# Mutating a nanobody against a Bradyrhizobium DUF1963 protein

The target is a DUF1963 domain-containing protein from Bradyrhizobium, possibly just one domain of it.

Target sequence: MTPLMERLLERLQTGWRPKADEIDMRFPQRAMARWEFWPSRHASRPHMLIAGWPVDDDGAWPQFTEQVLWIDEDLEWALCEDGFWWL

Starting nanobody, numbered sequentially along the chain: QVQLVESGGGLVQAGGSLRLSCAASGITVSASTMAWYRQDPGKQRALVARITIRGRTKYDDSVKGRFTISRDNAKNTVHLQMNSLKPEDTAVYYCNAIGLYLALFYWGQGTQVTVSS

In silico complex, binder last:
């Protein structure tokens, strides 16, 4: 997790919420289409992933994010261990 | 301790209606994404309806126009109004809550819905 991501997560935990234009453009501009929540199947601890198709990926199989650290209140974006995703 | 308790399931004839309720404790419904999932024997749970913290809804295509998700923040409860029921709606229905931080998810025990022809 990068310092940029850590700062965002810390602010979110204070109750602050970004407007759409406050999302820092230094995040990779990744987007996930046809996504769904994917609960972890491992028994040791529940984890939430997101499964879907990255916008520039026309492959046959869905891709998975790493663990979701924060989900937007309207599900328009997520912060995951592998970075930021527009949803 | 988070608990989600479903009620309102049962046996109903095709064309009928049911209203499922999910009473939450240990988590605030107005501060959570709430959803209903269904599970068929031998299959993974599938999304039926979801309502976000800001009230945006999503429905599985098979239930659009027939099912409505809503919440009653004063009673800390979420509902699924199920109209025009069909035999293929027969399943166990689970209430689900997802928090913002770490996307921790919680499940209820499930309630059986059986639609007879």

Every structure and effect on binding described here is a computer prediction, perhaps a fair guess but never a measurement.

## Ile53Gln and Gly99Ser

The nanobody with Ile53Gln and Gly99Ser ranks far lower than the starting design. Originally, Ile53 in CDR2 rests against target Glu73 and shares a backbone hydrogen bond with it, while Gly99 in CDR3 grazes target Ile71. Serine may crowd a spot that suits glycine, but the mutant cannot be placed reliably on the target, so the cause is uncertain. The starting design remains the current lead.

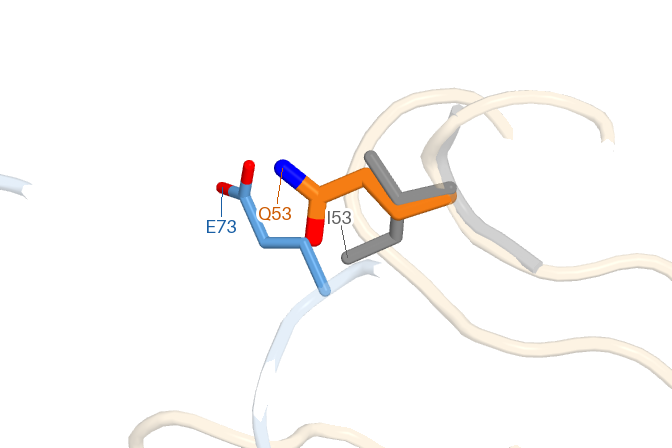
Ile53Gln beside target Glu73, with the mutant overlaid on the starting pose, the old side chain gray, the new one orange and target residues blue. Each close-up shows one of several predicted models, with close polar atoms joined by dashes; some don't hold up in repeat predictions, and the text doesn't count them.

## Leu100Met and Leu102Ile

Predicted affinity falls with Leu100Met and Leu102Ile. These CDR3 positions form backbone hydrogen bonds to a target strand, at Ile71 and Leu69 respectively, and both bonds survive. The packing suffers: Met100 still touches target Trp70 and Glu73 but loses Ile71, and Ile102 no longer lies against Leu69. Shape seems to matter even among similarly hydrophobic side chains.

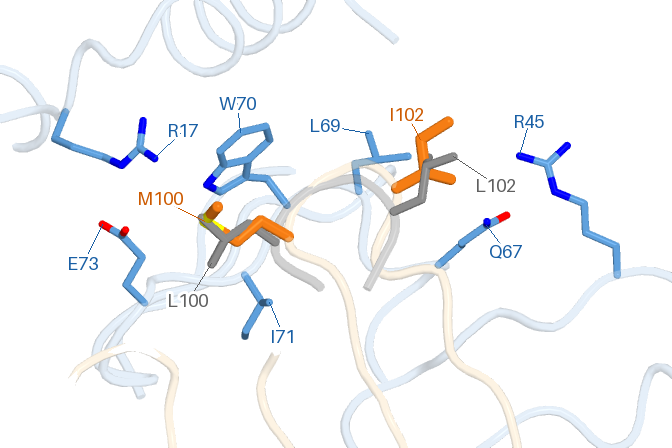
Leu100Met and Leu102Ile near target Leu69, Trp70, Ile71 and Glu73.

## Ala31Leu and Ile53Val

Together, Ala31Leu and Ile53Val are predicted to be advantageous, and this mutant becomes the current lead. Position 31 in CDR1 has no lasting contact with the target as either residue. Val53, slightly smaller than isoleucine, keeps both the backbone bond and the packing with target Glu73. The contacts do not explain the gain, and neither mutation can be credited alone.

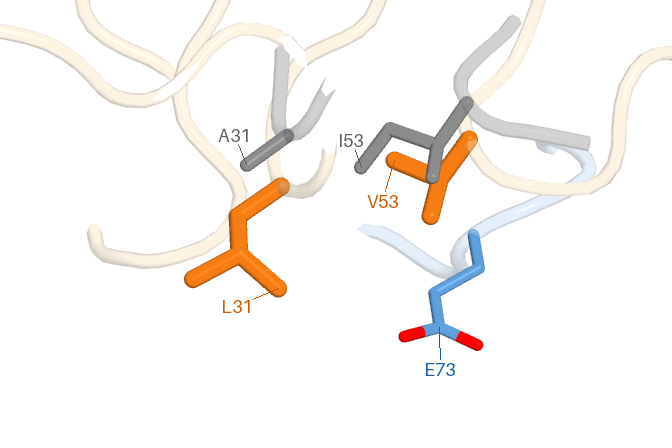
Ile53Val and Ala31Leu, shown with target Glu73.

## Thr52Lys and Phe105Trp

Thr52Lys with Phe105Trp is predicted to destabilize the complex severely. In the current lead, Thr52 in CDR2 hydrogen-bonds to target Asp74 and the backbone of Glu73. Lys52 stays against Asp74 and Leu75, but its only hydrogen bond is to the Asp74 backbone. In CDR3, Trp105 keeps phenylalanine's contacts with target Phe37 and Met48 and adds Pro39. A short hydroxyl side chain may fit this acidic loop better than a long positive one, though the bulkier ring could also be responsible.

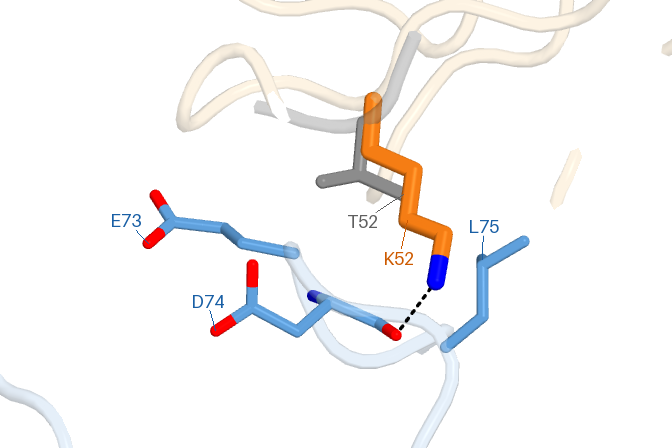
Thr52Lys beside target Glu73, Asp74 and Leu75.

## Gly55Val and Ala103Gly

The mutant carrying Gly55Val and Ala103Gly ranks lower. Gly55 in CDR2 brushes target Asp74, whereas valine makes no consistent contact. In CDR3, the methyl group of Ala103 nestles among target Met48, Val68 and Ile71, which glycine only skims. Nanobody Leu100 also loses its packing against Ile71. Leaving this hydrophobic patch underfilled plausibly outweighs new contacts with target Gln67 and Pro39.

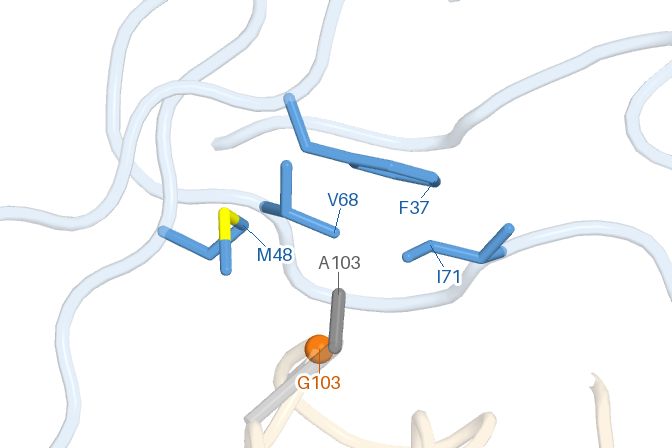
Ala103Gly among target Phe37, Met48, Val68 and Ile71.

## Thr52Asp and Arg54Gly

With Thr52Asp and Arg54Gly, predicted affinity falls steeply. The current lead uses Thr52 for hydrogen bonds to the target's acidic loop and Arg54 for a salt bridge to Glu73. No trustworthy arrangement emerges for the mutant, but adding a negative charge while removing a positive one probably makes CDR2 a poor partner for target Glu73 and Asp74.

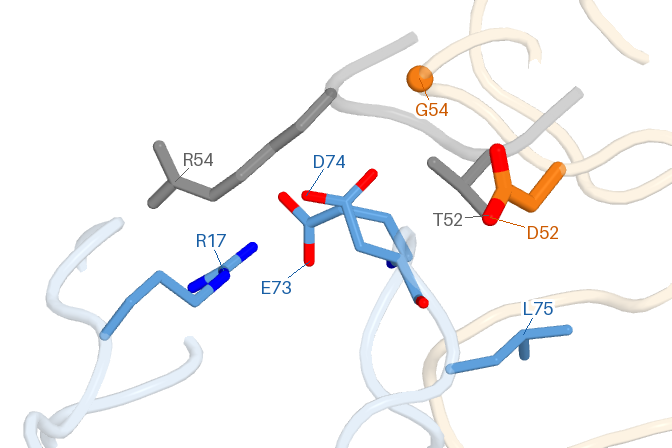
Thr52Asp and Arg54Gly near target Glu73, Asp74 and Leu75.

## Leu102His and Ala103Tyr

Leu102His and Ala103Tyr are predicted to be very damaging as a pair. His102 loses leucine's backbone bond and packing with target Leu69. Tyr103 gives up target Met48 and stretches along Val68 through Ile71, hydrogen-bonding to the Ile71 backbone. Meanwhile, nanobody Leu100 loses its own bond and packing with Ile71, and Tyr101 leaves target Leu9. Despite new contacts elsewhere, the large ring appears to pry CDR3 away from its pairing with the strand.

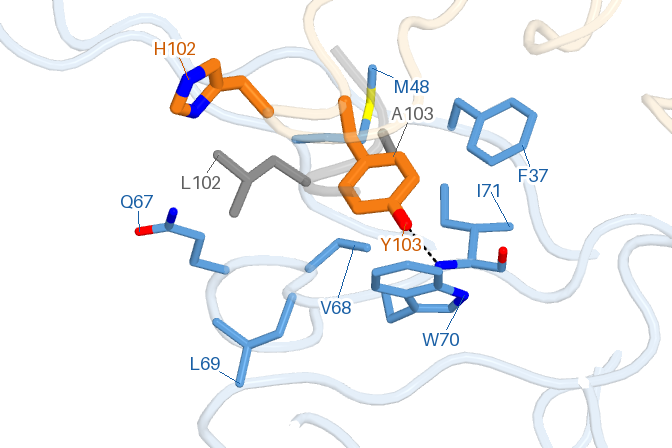
Ala103Tyr and Leu102His near target Met48 and the stretch from Gln67 to Ile71.

## Thr33Val and Arg56Lys

Predicted affinity rises with Thr33Val and Arg56Lys, and both are carried into the current lead. Thr33 in CDR1 only grazes target Leu75, while valine, with a methyl in place of the hydroxyl, packs against it. In CDR2, Arg56 had a salt bridge to target Glu76, but lysine just brushes Asp74 and Glu76. Better hydrophobic contact at Leu75 is a plausible explanation, although the two mutations are not tested separately.

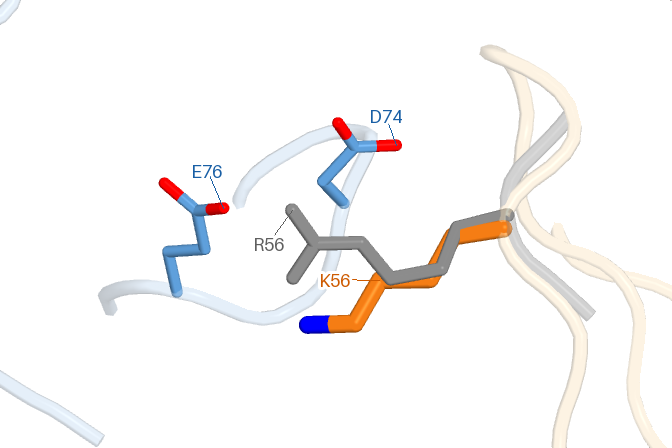
Arg56Lys beside target Asp74 and Glu76.

## Arg50Tyr and Val53His

Combining Arg50Tyr and Val53His in CDR2 gives a mutant that ranks much lower. Tyr50 touches target Leu75 as arginine did, and His53 retains valine's backbone bond and packing with target Glu73. The contacts offer no clear reason for the drop. Losing a positive charge near an acidic surface might contribute, as might fitting two rings into the loop.

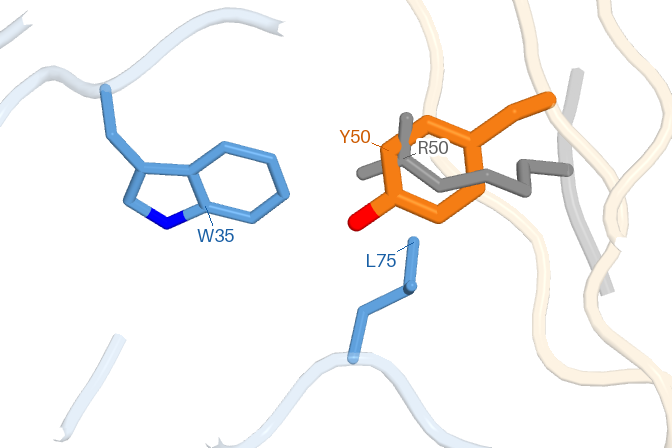
Arg50Tyr near target Trp35 and Leu75.

## Tyr101Leu and Leu102Gly

Tyr101Leu with Leu102Gly is predicted to be tolerated, ranking about level with the current lead, which stays in place. Leu101 keeps tyrosine's contacts with target Gln13 and Trp70 but loses Leu9 on the helix. Gly102 has no side chain to lay against target Leu69, yet preserves the backbone bond, and nanobody Ala103 gains contact with target Phe37. This suggests that the backbone at 102 matters more than its side chain.

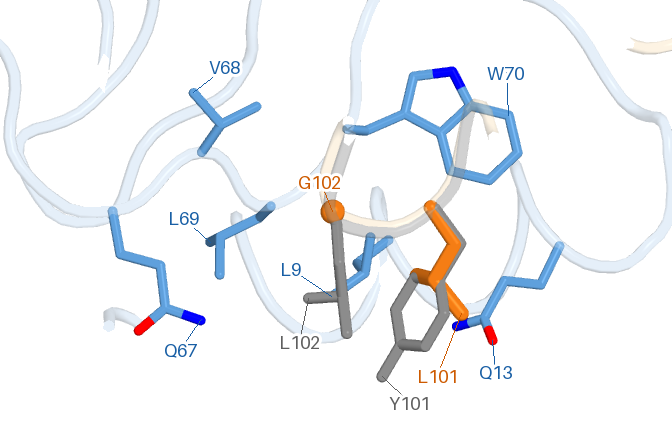
Tyr101Leu and Leu102Gly near target Leu9, Gln13, Leu69 and Trp70.

## Ile98Ser and Leu100Ile

The CDR3 pair Ile98Ser and Leu100Ile is predicted to destabilize the complex greatly. Ile98 sits against target Phe37, while the small, polar serine loses that contact and only skims Met48 and Ile71. Ile100 keeps all of leucine's partners, but nanobody Leu102 slips off the Leu69 side chain of the target. New contacts from nanobody Gln44 and Arg50 hint at a shifted pose, perhaps because the hydrophobic support at 98 is gone.

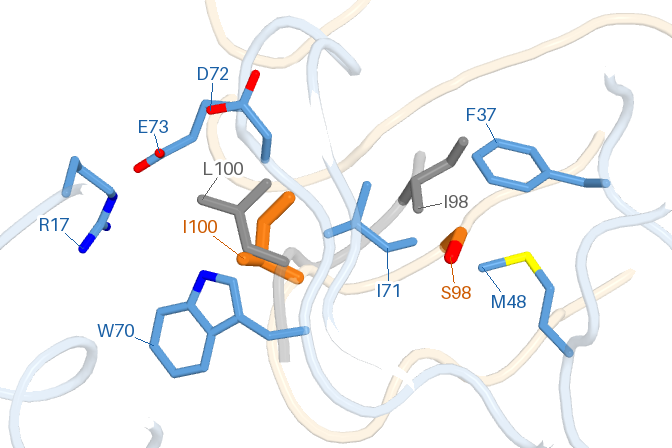
Leu100Ile and Ile98Ser near target Phe37, Met48, Trp70, Ile71 and Glu73.

## Ile98Tyr and Leu100Gln

Predicted affinity falls sharply with Ile98Tyr and Leu100Gln. Tyr98 holds on to target Phe37 and adds Ile71. Gln100 keeps leucine's contacts and adds hydrogen bonds to target Glu73 and the Ile71 backbone, so lost contacts cannot account for the result. Polar groups must shed water to enter an interface, and these new bonds may not repay that cost. Tyrosine may also be too bulky here.

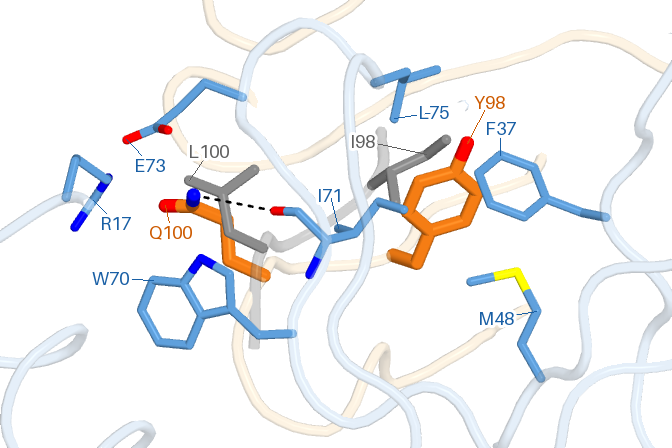
Leu100Gln and Ile98Tyr near target Phe37, Trp70, Ile71 and Glu73.

## Leu100Trp and Leu102Lys

Introducing Leu100Trp and Leu102Lys leaves the nanobody ranking far below the current lead. Both backbone bonds to the target strand remain. Trp100 still touches target Trp70 and Glu73 but trades its packing on Ile71 for Arg17, and Lys102 loses the packing with Leu69. Since glycine at 102 gave up that same contact in a neutral mutant, the oversized tryptophan is the likelier culprit, though lysine's charge could contribute.

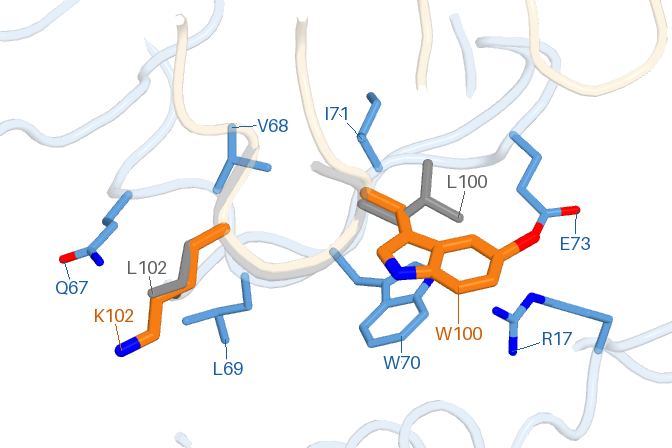
Leu100Trp and Leu102Lys near target Arg17, Leu69, Trp70 and Ile71.

## Ile98Val and Ala103Leu

The prediction for Ile98Val with Ala103Leu is that they are highly damaging. Val98 keeps target Phe37 and gains Met48, while Leu103 touches Met48 and Val68 but loses alanine's contact with Ile71. Nanobody Thr52 and Lys56 gain polar contacts with the acidic loop, to no overall benefit. Alongside the glycine and tyrosine mutants, this suggests an alanine-sized space at 103, although each came with a second mutation.

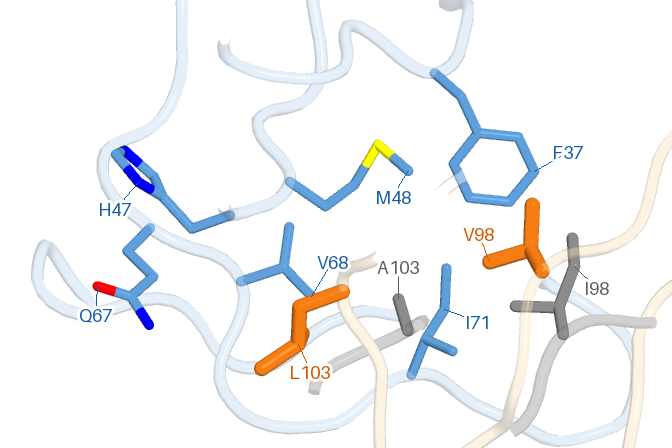
Ala103Leu and Ile98Val among target Phe37, Met48, Val68 and Ile71.

## Arg54Tyr and Leu102Phe

Arg54Tyr and Leu102Phe together rank lower than the current lead. There, Arg54 forms a salt bridge with target Asp74, which tyrosine replaces with packing against Glu73 and Asp74. Phe102 preserves both interactions with target Leu69 and also reaches Gln67. The missing charge pair is the most apparent loss, and extra aromatic contact does not seem to make up for it.

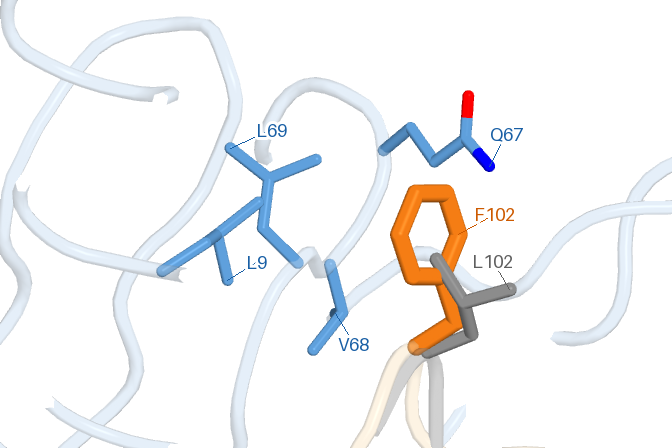
Leu102Phe near target Gln67, Val68 and Leu69.

## Val53His and Leu100Arg

With Val53His and Leu100Arg, predicted affinity falls a long way. In the current lead, Val53 and Leu100 both lean on target Glu73, and each supplies a backbone bond. The mutant has no dependable modelled position, so its contacts are unknown. Arginine may suit the hydrophobic surface of target Trp70 and Ile71 poorly, and His53 also appeared in an earlier low-ranking mutant.

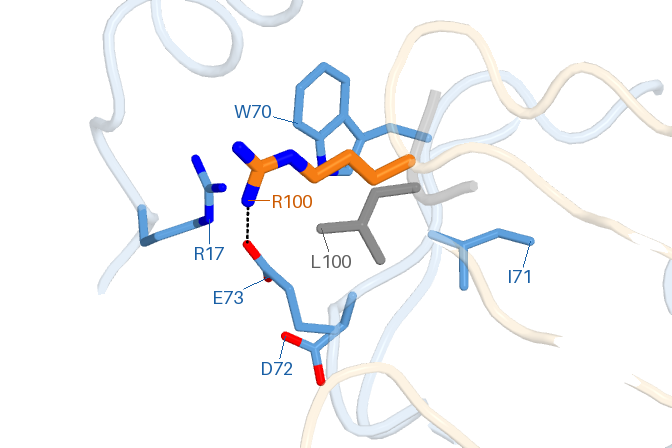
Leu100Arg near target Arg17, Trp70, Ile71 and Glu73.

## The final design

The best design carries Ala31Leu, Thr33Val, Ile53Val and Arg56Lys, leaving CDR3 unchanged. It ranks far higher than the starting nanobody, and its interface is predicted with confidence.

Final sequence: QVQLVESGGGLVQAGGSLRLSCAASGITVSLSVMAWYRQDPGKQRALVARITVRGKTKYDDSVKGRFTISRDNAKNTVHLQMNSLKPEDTAVYYCNAIGLYLALFYWGQGTQVTVSS

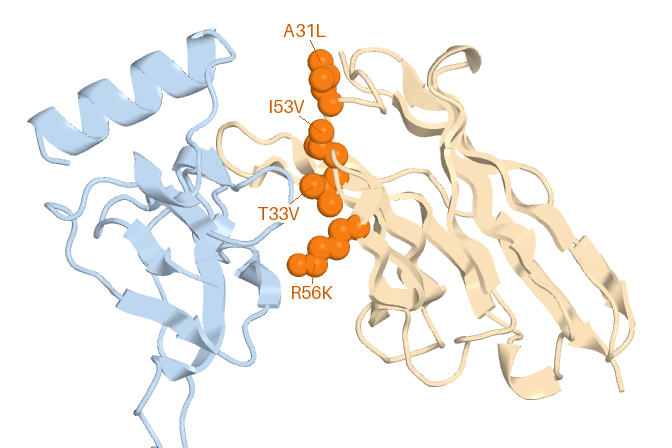
The final complex, with the target pale blue, the nanobody pale orange and the side chains that differ from the start as orange spheres.

## What this target wants from a binder

Because every mutant changes two positions, preferences for single residues are inferences. The predictions favor a CDR3 that pairs with the target strand, through backbone bonds from nanobody positions 100 and 102 to target Ile71 and Leu69. Around those bonds they favor closely fitted hydrophobic side chains: Ile98 on target Phe37, Leu100 on Trp70 and Ile71, a small Ala103 among Met48, Val68 and Ile71, and Phe105 on Phe37 and Met48. Nanobody Tyr101 reaches the target helix, but it and Leu102 can become leucine and glycine together with little predicted change.

At the target's acidic loop, the predictions favor a short hydrogen-bonding Thr52, a compact Val53 with its backbone bonded to Glu73, and a positive Arg54 beside Asp74. Nanobody Val33 and Arg50 cover target Leu75, while a salt bridge from position 56 appears dispensable.

The predictions argue against removing positive charge from 50 or 54, putting a charge at 52 or histidine at 53, resizing 98 or 103, and replacing Leu100. Extra contacts or hydrogen bonds alone do not raise predicted affinity here, and the fit of each side chain seems to count for more.